User: The target is a DUF6878 domain-containing protein from Alphaproteobacteria.

Target sequence: MTDATQPALDMAAIMQRFSQWEADAAKLVPENKARLFARLASAGITLVTVTFDGYGDSGQIEDVAAFIGDQPAELSGGAVEVRMLDYGAGQPVANYLSASEAIENLAYDLLRQTHCGWENNDGAYGEFTFDVTAGTITLDYNERFTSSENHAHEW

Starting minibinder sequence: MSRREVFEELKEELPPEGRRYAEAAYPLSGELDAEEFDEFARRLPDRFSPRMYRMLRRMFEALIEANR

Co-folded model of the target and the binder:
């Protein structure tokens, strides 16, 4: 009975496909990082800092700053190719973003991979350092939490 | 409005942190009804802030309605 015996909804299978999509999309990060760093290097950028804050319902990048050595620099120049995998798609699709958009996209991808849910509840805040010279990204990540202490008195 | 047009309109309203999970809402609305999406989301609590869940849930319902 192919028509009258539909497979029951298999929630575990749907969750696995979703997780596989997350994993497959994450595999694009190294090549997207490489394209971004090459563009930044060609512009002479040596360092980018990205701050974020997940408190207060917004959960967004707060600032992106670029440097040539110790001097602030503008993020200018042509588009950066960023490849993205849509859910259920057979292959990634190229998108062309500004340098600042590509930086933000990569930062959100890294937050999702390392600290999924960073914007929940009390949220988290922190800073990425994109060291273009070294070819590294480091993350200073800070979780907020709420605690209480009971004090009782009697007279 | 077509299903695609509904998706594109609602996607523009989402905050950036929810955009990636919005990309899944389009095909999932063809597999799950709204109650099944609630169950799906409950099994992945670390993926959805309360705000993101509410926005994605509204998008999901609108996509299901547009598919009918």
């Amino acid at each position: 009975m192919t028509d009258a015996t539909q497979p029951a909804l298999d929630m575990a299978a749907i969750m696995q496909r979703f997780s596989q999509w997350e994993a497959d999309a994450a595999k694009l990060v190294p090549e997207n990082k490489a394209r971004l760093f090459a563009r930044l290097a060609s512009a002479g950028i040596t360092l980018v800092t990205v701050t974020f804050d997940g408190y207060g319902d917004s959960g967004q990048i707060e600032d992106v700053a670029a440097f040539i050595g110790d001097q602030p620099a503008e993020l200018s120049g042509g588009a950066v190719e960023v490849r993205m995998l849509d859910y259920g798609a057979g292959q990634p699709v190229a998108n062309y973003l500004s340098a600042s958009e590509a930086i933000e996209n990569l930062a959100y991808d890294l937050l999702r991979q390392t600290h999924c849910g960073w914007e929940n509840n009390d949220g988290a805040y922190g800073e990425f350092t994109f060291d273009v010279t070294a070819g590294t990204i480091t993350l200073d990540y800070n979780e907020r939490f709420t605690s209480s202490e009971n004090h009782a008195h009697e007279w | 409005m077509s299903r695609r047009e509904v998706f594109e309109e609602l996607k523009e309203e989402l905050p950036p942190e929810g955009r990636r999970y919005a990309e899944a809402a389009y095909p999932l609305s063809g597999e799950l009804d709204a109650e099944e999406f609630d169950e799906f989301a409950r099994r992945l609590p670390d993926r959805f802030s309360p705000r993101m869940y509410r926005m994605l849930r509204r998008m999901f319902e609108a996509l299901i309605e547009a598919n009918r």

Expert: The structures and binding effects discussed here, however plausible, are computed rather than measured.

User: Good or bad for binding: valine in place of the binder's Leu28, with lysine in place of its Arg47? Leu28 rests on target Tyr87, while Arg47 forms a salt bridge with target Glu22 and touches target Cys116.

Expert: Bad, by a large predicted margin, so the starting design remains the parent sequence. No reliable bound arrangement emerges. Valine may fall short of the tyrosine, or lysine may pair less well with the glutamate, but the effects cannot be separated.

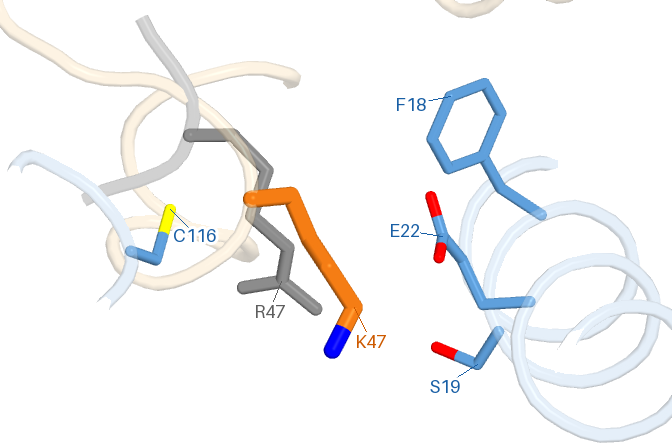
Lysine in place of binder Arg47 near target Glu22 and Cys116, with the old side chain gray, the new one orange and target residues blue. The close-ups each come from a single predicted structure, whose polar contacts are dashed; only those that persist from model to model count as bonds in the text.

User: Is the variant with glutamate in place of Arg20 predicted to be the better binder? This arginine, in the binder's second helix, lies against target Trp21 and the similarly charged target Arg112.

Expert: No, it is predicted to be far worse, and its position on the target is uncertain. Reversing the charge is evidently not enough, perhaps because glutamate offers little surface to the tryptophan ring.

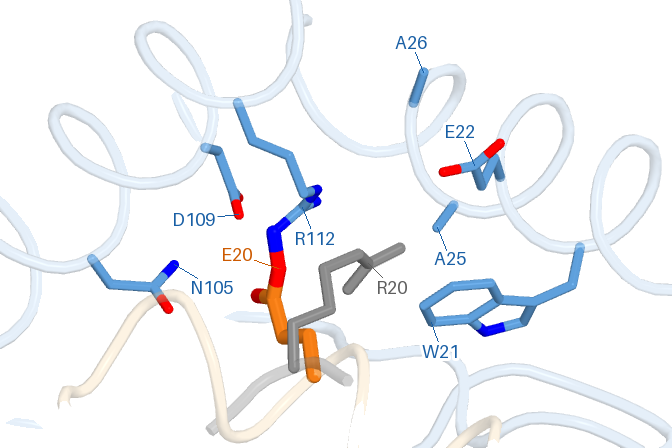
Glutamate in place of binder Arg20, near target Trp21, Glu22, Asp109 and Arg112.

User: Does histidine in place of Phe48 weaken or strengthen the binder's grip? This loop residue only grazes target Asn120.

Expert: It greatly weakens the predicted grip, leaving no dependable model of the complex. So slight a contact does not explain the loss, though phenylalanine might support the binder's own fold.

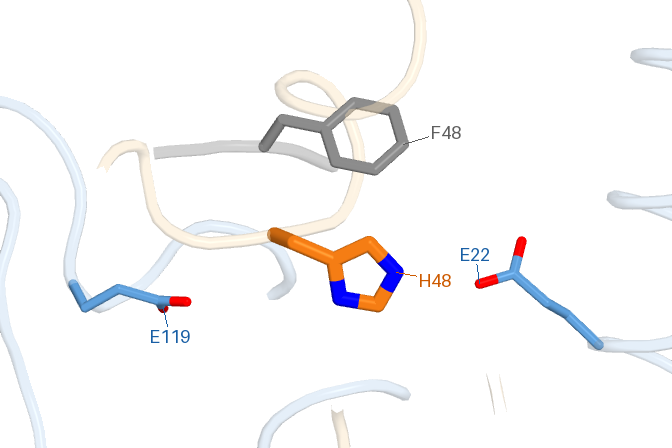
Histidine in place of binder Phe48, near target Glu22 and Glu119.

User: Does the binder lose or gain affinity with proline in place of Glu39 and alanine in place of Leu44? Glu39, in its third helix, touches target Met11, and Leu44, in the following loop, meets target Met15 and Phe18.

Expert: It loses a great deal of predicted affinity and cannot be placed with confidence. Proline may disrupt the helix, and alanine may leave a hydrophobic patch uncovered.

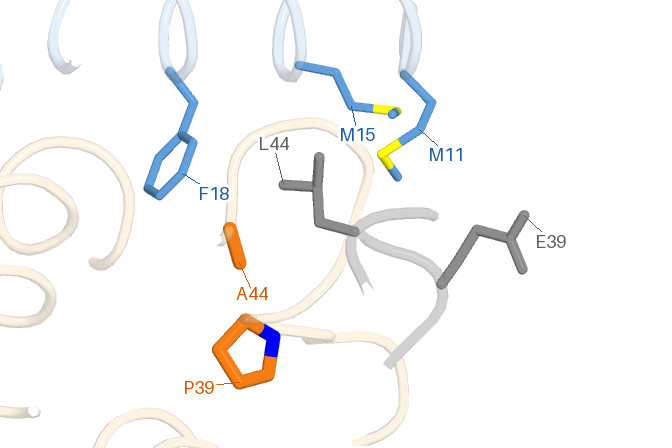
Proline in place of binder Glu39 and alanine in place of Leu44, overlaid on the parent's pose beside target Met11, Met15 and Phe18.

User: Do glutamine in place of Asp46 and isoleucine in place of Met52 bring about stronger binding? Binder Asp46 shares a backbone-to-backbone hydrogen bond with target Gly117, and binder Met52 brushes target Glu119.

Expert: No, predicted binding weakens sharply, with no clear binding position. The contacts do not explain it, since glutamine could in principle make the same backbone bond.

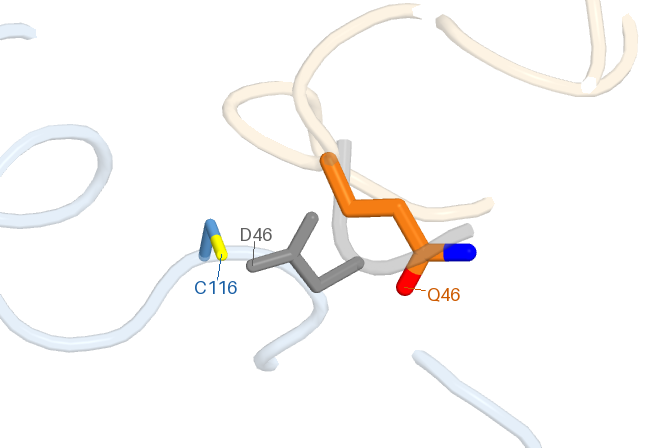
Glutamine in place of binder Asp46, near target Cys116.

User: Good or bad for binding: tyrosine in place of Arg20, with serine in place of Glu23? Binder Arg20 contacts target Trp21 and Arg112, and binder Glu23 sits near another negative charge, target Asp86.

Expert: Good, with a large predicted gain, and this becomes the parent sequence. Tyr20 keeps both of arginine's partners, while Ser23 only skims target Trp21. Binder Glu17 gains a salt bridge to target Arg112, and binder Pro15 and Pro16 reach target Ser58 and Gln60, although binder Tyr21 loses its hydrogen bond to target Glu22. The pair probably relieves charge repulsion while preserving packing.

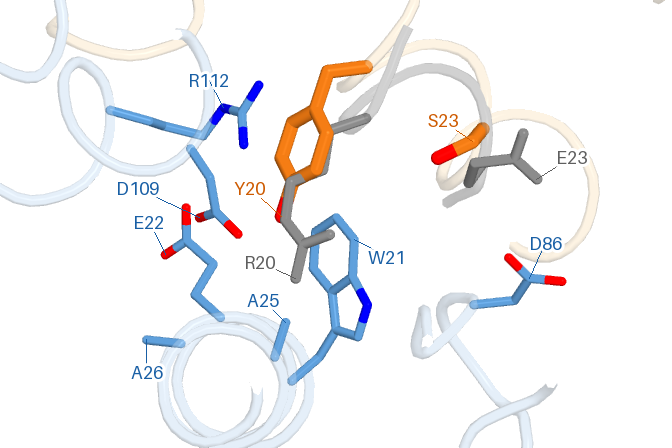
Tyrosine in place of binder Arg20 and serine in place of Glu23, near target Trp21, Asp86 and Arg112.

User: Is the binder predicted to be better with glutamine in place of Glu17 and glutamate in place of Leu44? Besides its salt bridge, Glu17 touches target Trp118 and Glu119. Leu44 covers target Met15 and Phe18.

Expert: No, it is predicted to be worse. Gln17 hydrogen-bonds to the backbone of target Gly59 and meets target Tyr108, but the salt bridge is gone. Glu44 retains only target Met15. Both the lost charge pair and a new charge on a greasy surface could contribute.

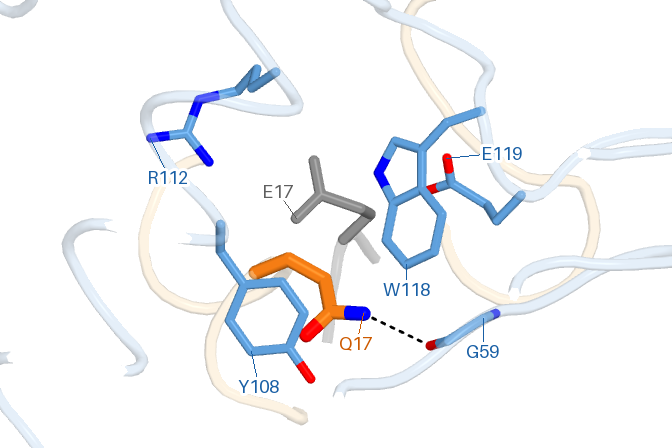
Glutamine in place of binder Glu17, near target Gly59, Tyr108 and Arg112.

User: Do glycine in place of Pro16 and histidine in place of Phe40 weaken or strengthen the binder's grip? Pro16 lies against target Gln60 and Tyr108, and Phe40 nestles among target Met11, Ile14, Met15 and Phe18.

Expert: They weaken the modelled grip severely, and no convincing complex forms. Glycine may loosen the start of the second helix, and histidine is probably too polar for that hydrophobic cluster.

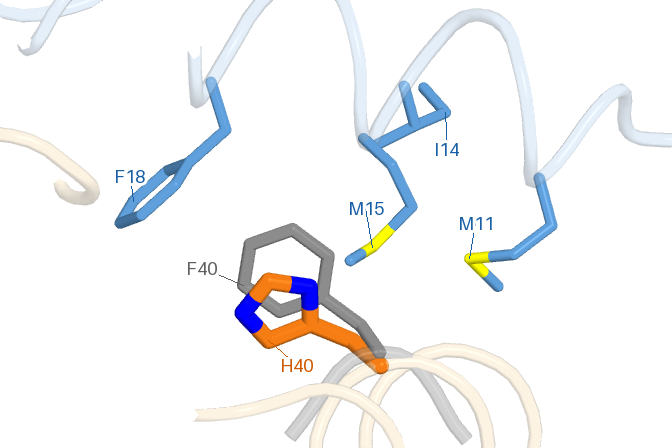
Histidine in place of binder Phe40, overlaid on the parent's pose beside target Met11, Ile14, Met15 and Phe18.

User: Does the binder lose or gain affinity with glycine in place of Glu17 and tyrosine in place of Leu44? Glu17 still pairs with target Arg112, and Leu44 with target Met15 and Phe18.

Expert: It loses heavily in predicted affinity, and its placement is unresolved. Glycine removes the salt bridge and tends to destabilize helices, which could explain the drop, but tyrosine's share is unknown.

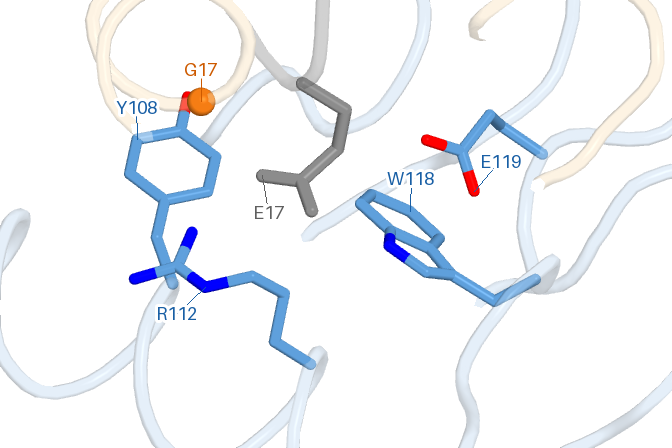
Glycine in place of binder Glu17, near target Arg112, Trp118 and Glu119.

User: Do valine in place of Ala24 and phenylalanine in place of Leu44 bring about stronger binding? Binder Ala24 faces target Phe18, Trp21 and Tyr87, and binder Leu44 faces target Met15 and Phe18.

Expert: Yes, stronger binding is predicted, and both join the parent sequence. Each keeps the same partners. Elsewhere, binder Arg51 gains a backbone hydrogen bond with target Asp57, and binder Arg43 leaves target Met11. Larger nonpolar side chains plausibly fill the space around target Phe18 better, though neither can be credited alone.

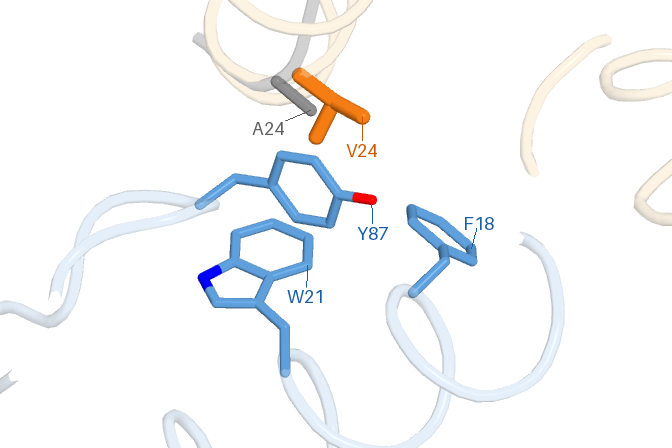
Valine in place of binder Ala24, near target Phe18, Trp21 and Tyr87.

User: Good or bad for binding: arginine in place of Glu31, with aspartate in place of Met52? Binder Glu31 forms a salt bridge with target Arg17, and binder Met52 lightly touches target Asp57 and Glu119.

Expert: Very bad in the prediction, which yields no trustworthy complex. Each substitution would bring like charges together, positive at position 31 and negative at 52, so repulsion is a likely cause.

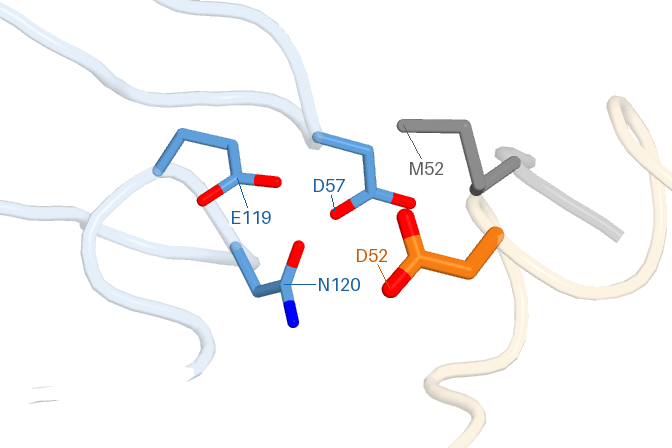
Aspartate in place of binder Met52, overlaid on the parent's pose beside target Asp57, Glu119 and Asn120.

User: Is the binder predicted to be better with tryptophan in place of Tyr20 and alanine in place of Arg47? Tyr20 leans on target Trp21 and Arg112, while Arg47 engages target Glu22 and Cys116.

Expert: No, it is predicted to be much worse, without a well-defined binding position. Alanine cannot make the salt bridge, and tryptophan may be too bulky. Either could account for the loss.

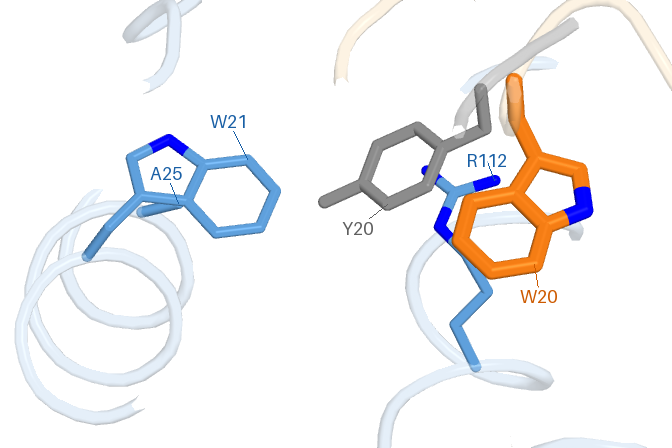
Tryptophan in place of binder Tyr20, near target Trp21, Ala25 and Arg112.

User: Does valine in place of the binder's Ala25 weaken or strengthen the grip? This second-helix residue has no consistent contact with the target.

Expert: It strengthens the predicted grip and enters the parent sequence. Valine makes no lasting target contact either, so the interface does not explain the gain. It may improve packing within the binder.

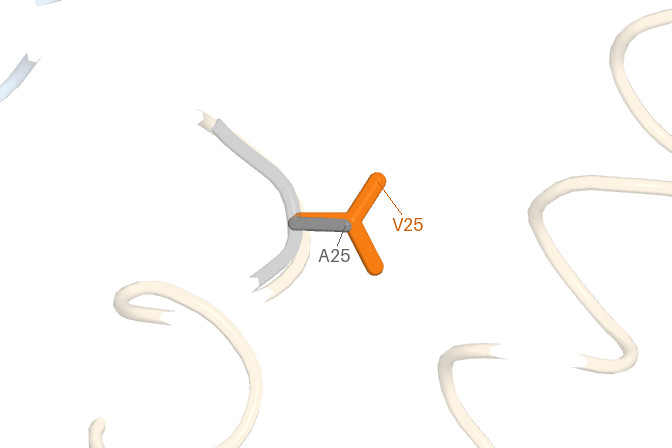
Valine in place of binder Ala25, with no target residue close enough to be drawn.

User: Does the binder lose or gain affinity with arginine back in place of Tyr20, whose ring meets target Trp21 and Arg112?

Expert: It loses a large amount of predicted affinity. Arginine keeps target Trp21 and forms a salt bridge with target Asp109, but again sits near the positive target Arg112. Binder Glu17 also loses contact with target Trp118 and Glu119. This lone reversal shows that tyrosine itself matters, probably because it packs here without repulsion.

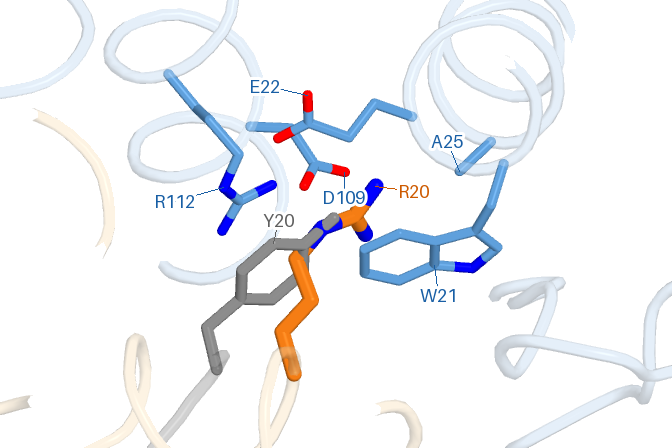
Arginine in place of binder Tyr20, near target Trp21, Asp109 and Arg112.

User: Do histidine in place of Tyr20 and asparagine in place of Phe44 bring about stronger binding? Binder Tyr20 contacts target Trp21 and Arg112, and binder Phe44 covers target Met15 and Phe18.

Expert: No, binding is expected to weaken. Both new residues keep those partners, and histidine adds a hydrogen bond to target Arg112, but binder Pro15 and Glu17 part from target Ser58 and Trp118. The smaller, more polar side chains may bury less hydrophobic surface.

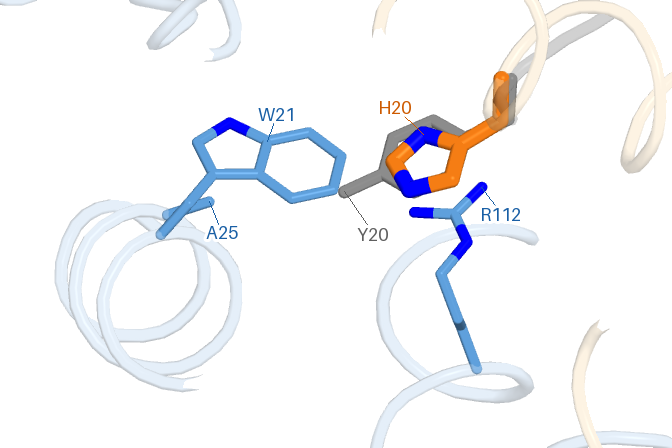
Histidine in place of binder Tyr20, near target Trp21, Ala25 and Arg112.

User: Good or bad for binding: phenylalanine in place of Tyr20, with glutamate in place of Asp46? Binder Tyr20 meets target Trp21 and Arg112. Binder Asp46 now touches target Cys116 and has a backbone hydrogen bond with target Asn120.

Expert: Bad, according to the prediction. Phe20 keeps both partners and adds target Ala25, while Glu46 keeps the hydrogen bond but loses target Cys116. Binder Glu17 slips off target Trp118 and Glu119. Tyrosine's hydroxyl or aspartate's shorter reach may help seat the binder, but this trial cannot tell which.

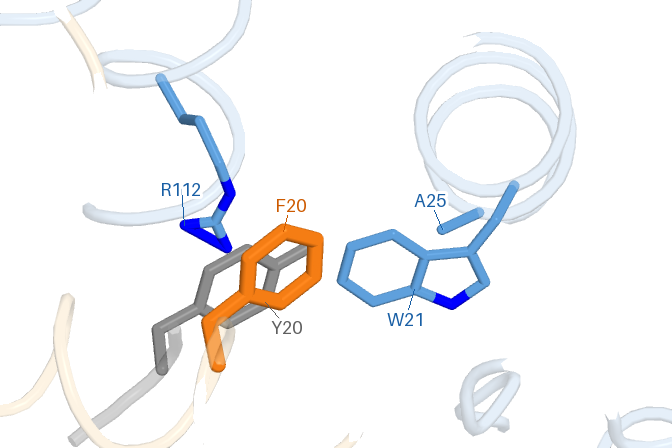
Phenylalanine in place of binder Tyr20, near target Trp21, Ala25 and Arg112.

User: Is the binder predicted to be better with leucine in place of Pro16 and histidine in place of Arg47? Pro16 touches target Gln60 and Tyr108. Arg47 lies along target Phe18 and Cys116 and pairs with target Glu22.

Expert: No, it is predicted to be far worse. Leu16 leaves proline's partners and only brushes target Glu101 and Glu104. His47 keeps arginine's neighbours, but a hydrogen bond replaces the salt bridge. Poorer seating of the helix and weaker charge pairing are both plausible causes.

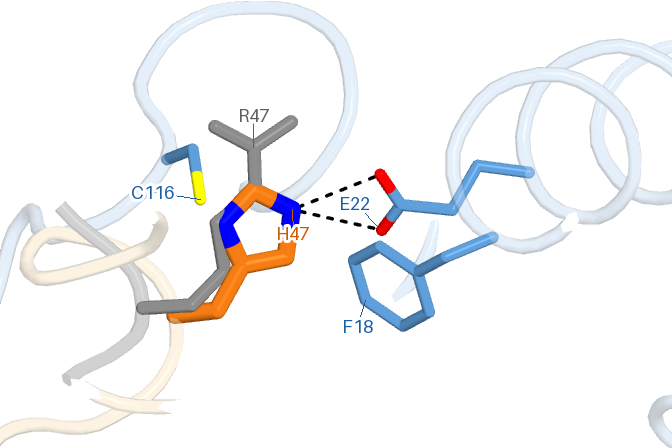
Histidine in place of binder Arg47, near target Phe18, Glu22 and Cys116.

User: Does the binder lose or gain affinity with aspartate in place of Glu17 and lysine in place of Phe40? Glu17 pairs with target Arg112 and touches target Trp118 and Glu119, while Phe40 sits on target Met11, Ile14 and Phe18.

Expert: It loses predicted affinity by a wide margin, and no reliable complex emerges. Aspartate may be too short for the salt bridge, and lysine would bring a charge into a hydrophobic patch.

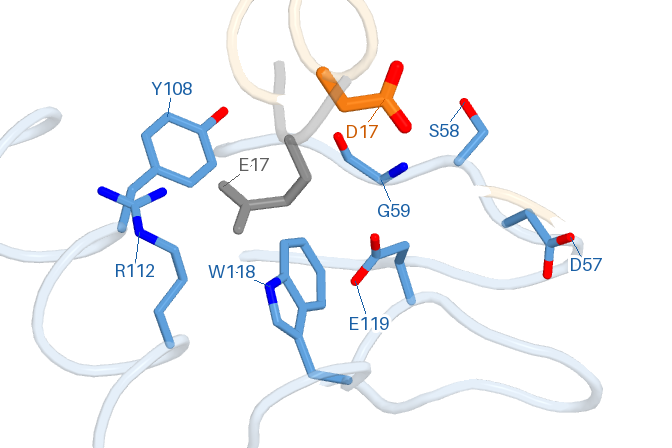
Aspartate in place of binder Glu17, overlaid on the parent's pose beside target Arg112, Trp118 and Glu119.

User: Which design is best overall?

Expert: The one with tyrosine in place of Arg20, serine in place of Glu23, valine in place of both Ala24 and Ala25, and phenylalanine in place of Leu44. It is predicted to bind far better than the starting design, with a confidently modelled interface.

Final sequence: MSRREVFEELKEELPPEGRYYASVVYPLSGELDAEEFDEFARRFPDRFSPRMYRMLRRMFEALIEANR

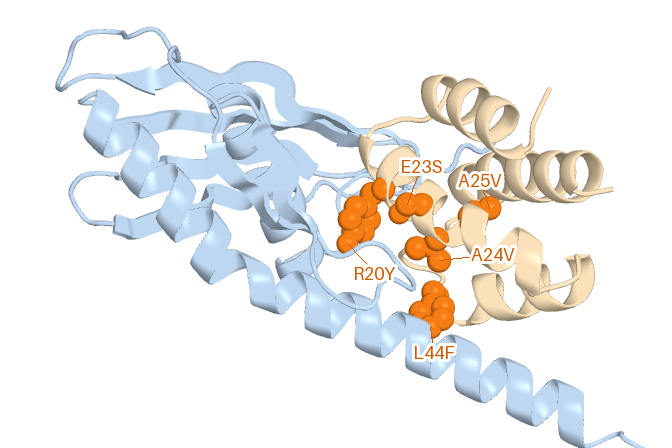
The whole final complex, with the target pale blue, the binder pale orange and the side chains that differ from the start as orange spheres.

User: What does this target want from a binder?

Expert: The predictions favor nonpolar cover for the target's Met11, Ile14, Met15, Phe18, Trp21 and Tyr87, supplied by binder residues including Val24, Leu28, Phe40 and Phe44. At binder position 20 they favor tyrosine, an uncharged ring against target Trp21 and Arg112. Valine at binder position 25 helps, apparently indirectly.

Around that core, the favored design has salt bridges from binder Glu17, Glu31 and Arg47 to target Arg112, Arg17 and Glu22, respectively. Binder Pro16 sits on target Gln60 and Tyr108, and binder Asp46, Ser49 and Arg51 hydrogen-bond to the target loops around Asp57 and Asn120. Most of these positions change only in paired trials or not at all, so their individual importance is inferred.

The predictions argue most directly against arginine or glutamate at binder position 20 and histidine at 48. Less directly, they disfavor polar side chains at 40 and 44, glycine or proline introduced into the helices, broken salt bridges, and like charges facing each other across the interface.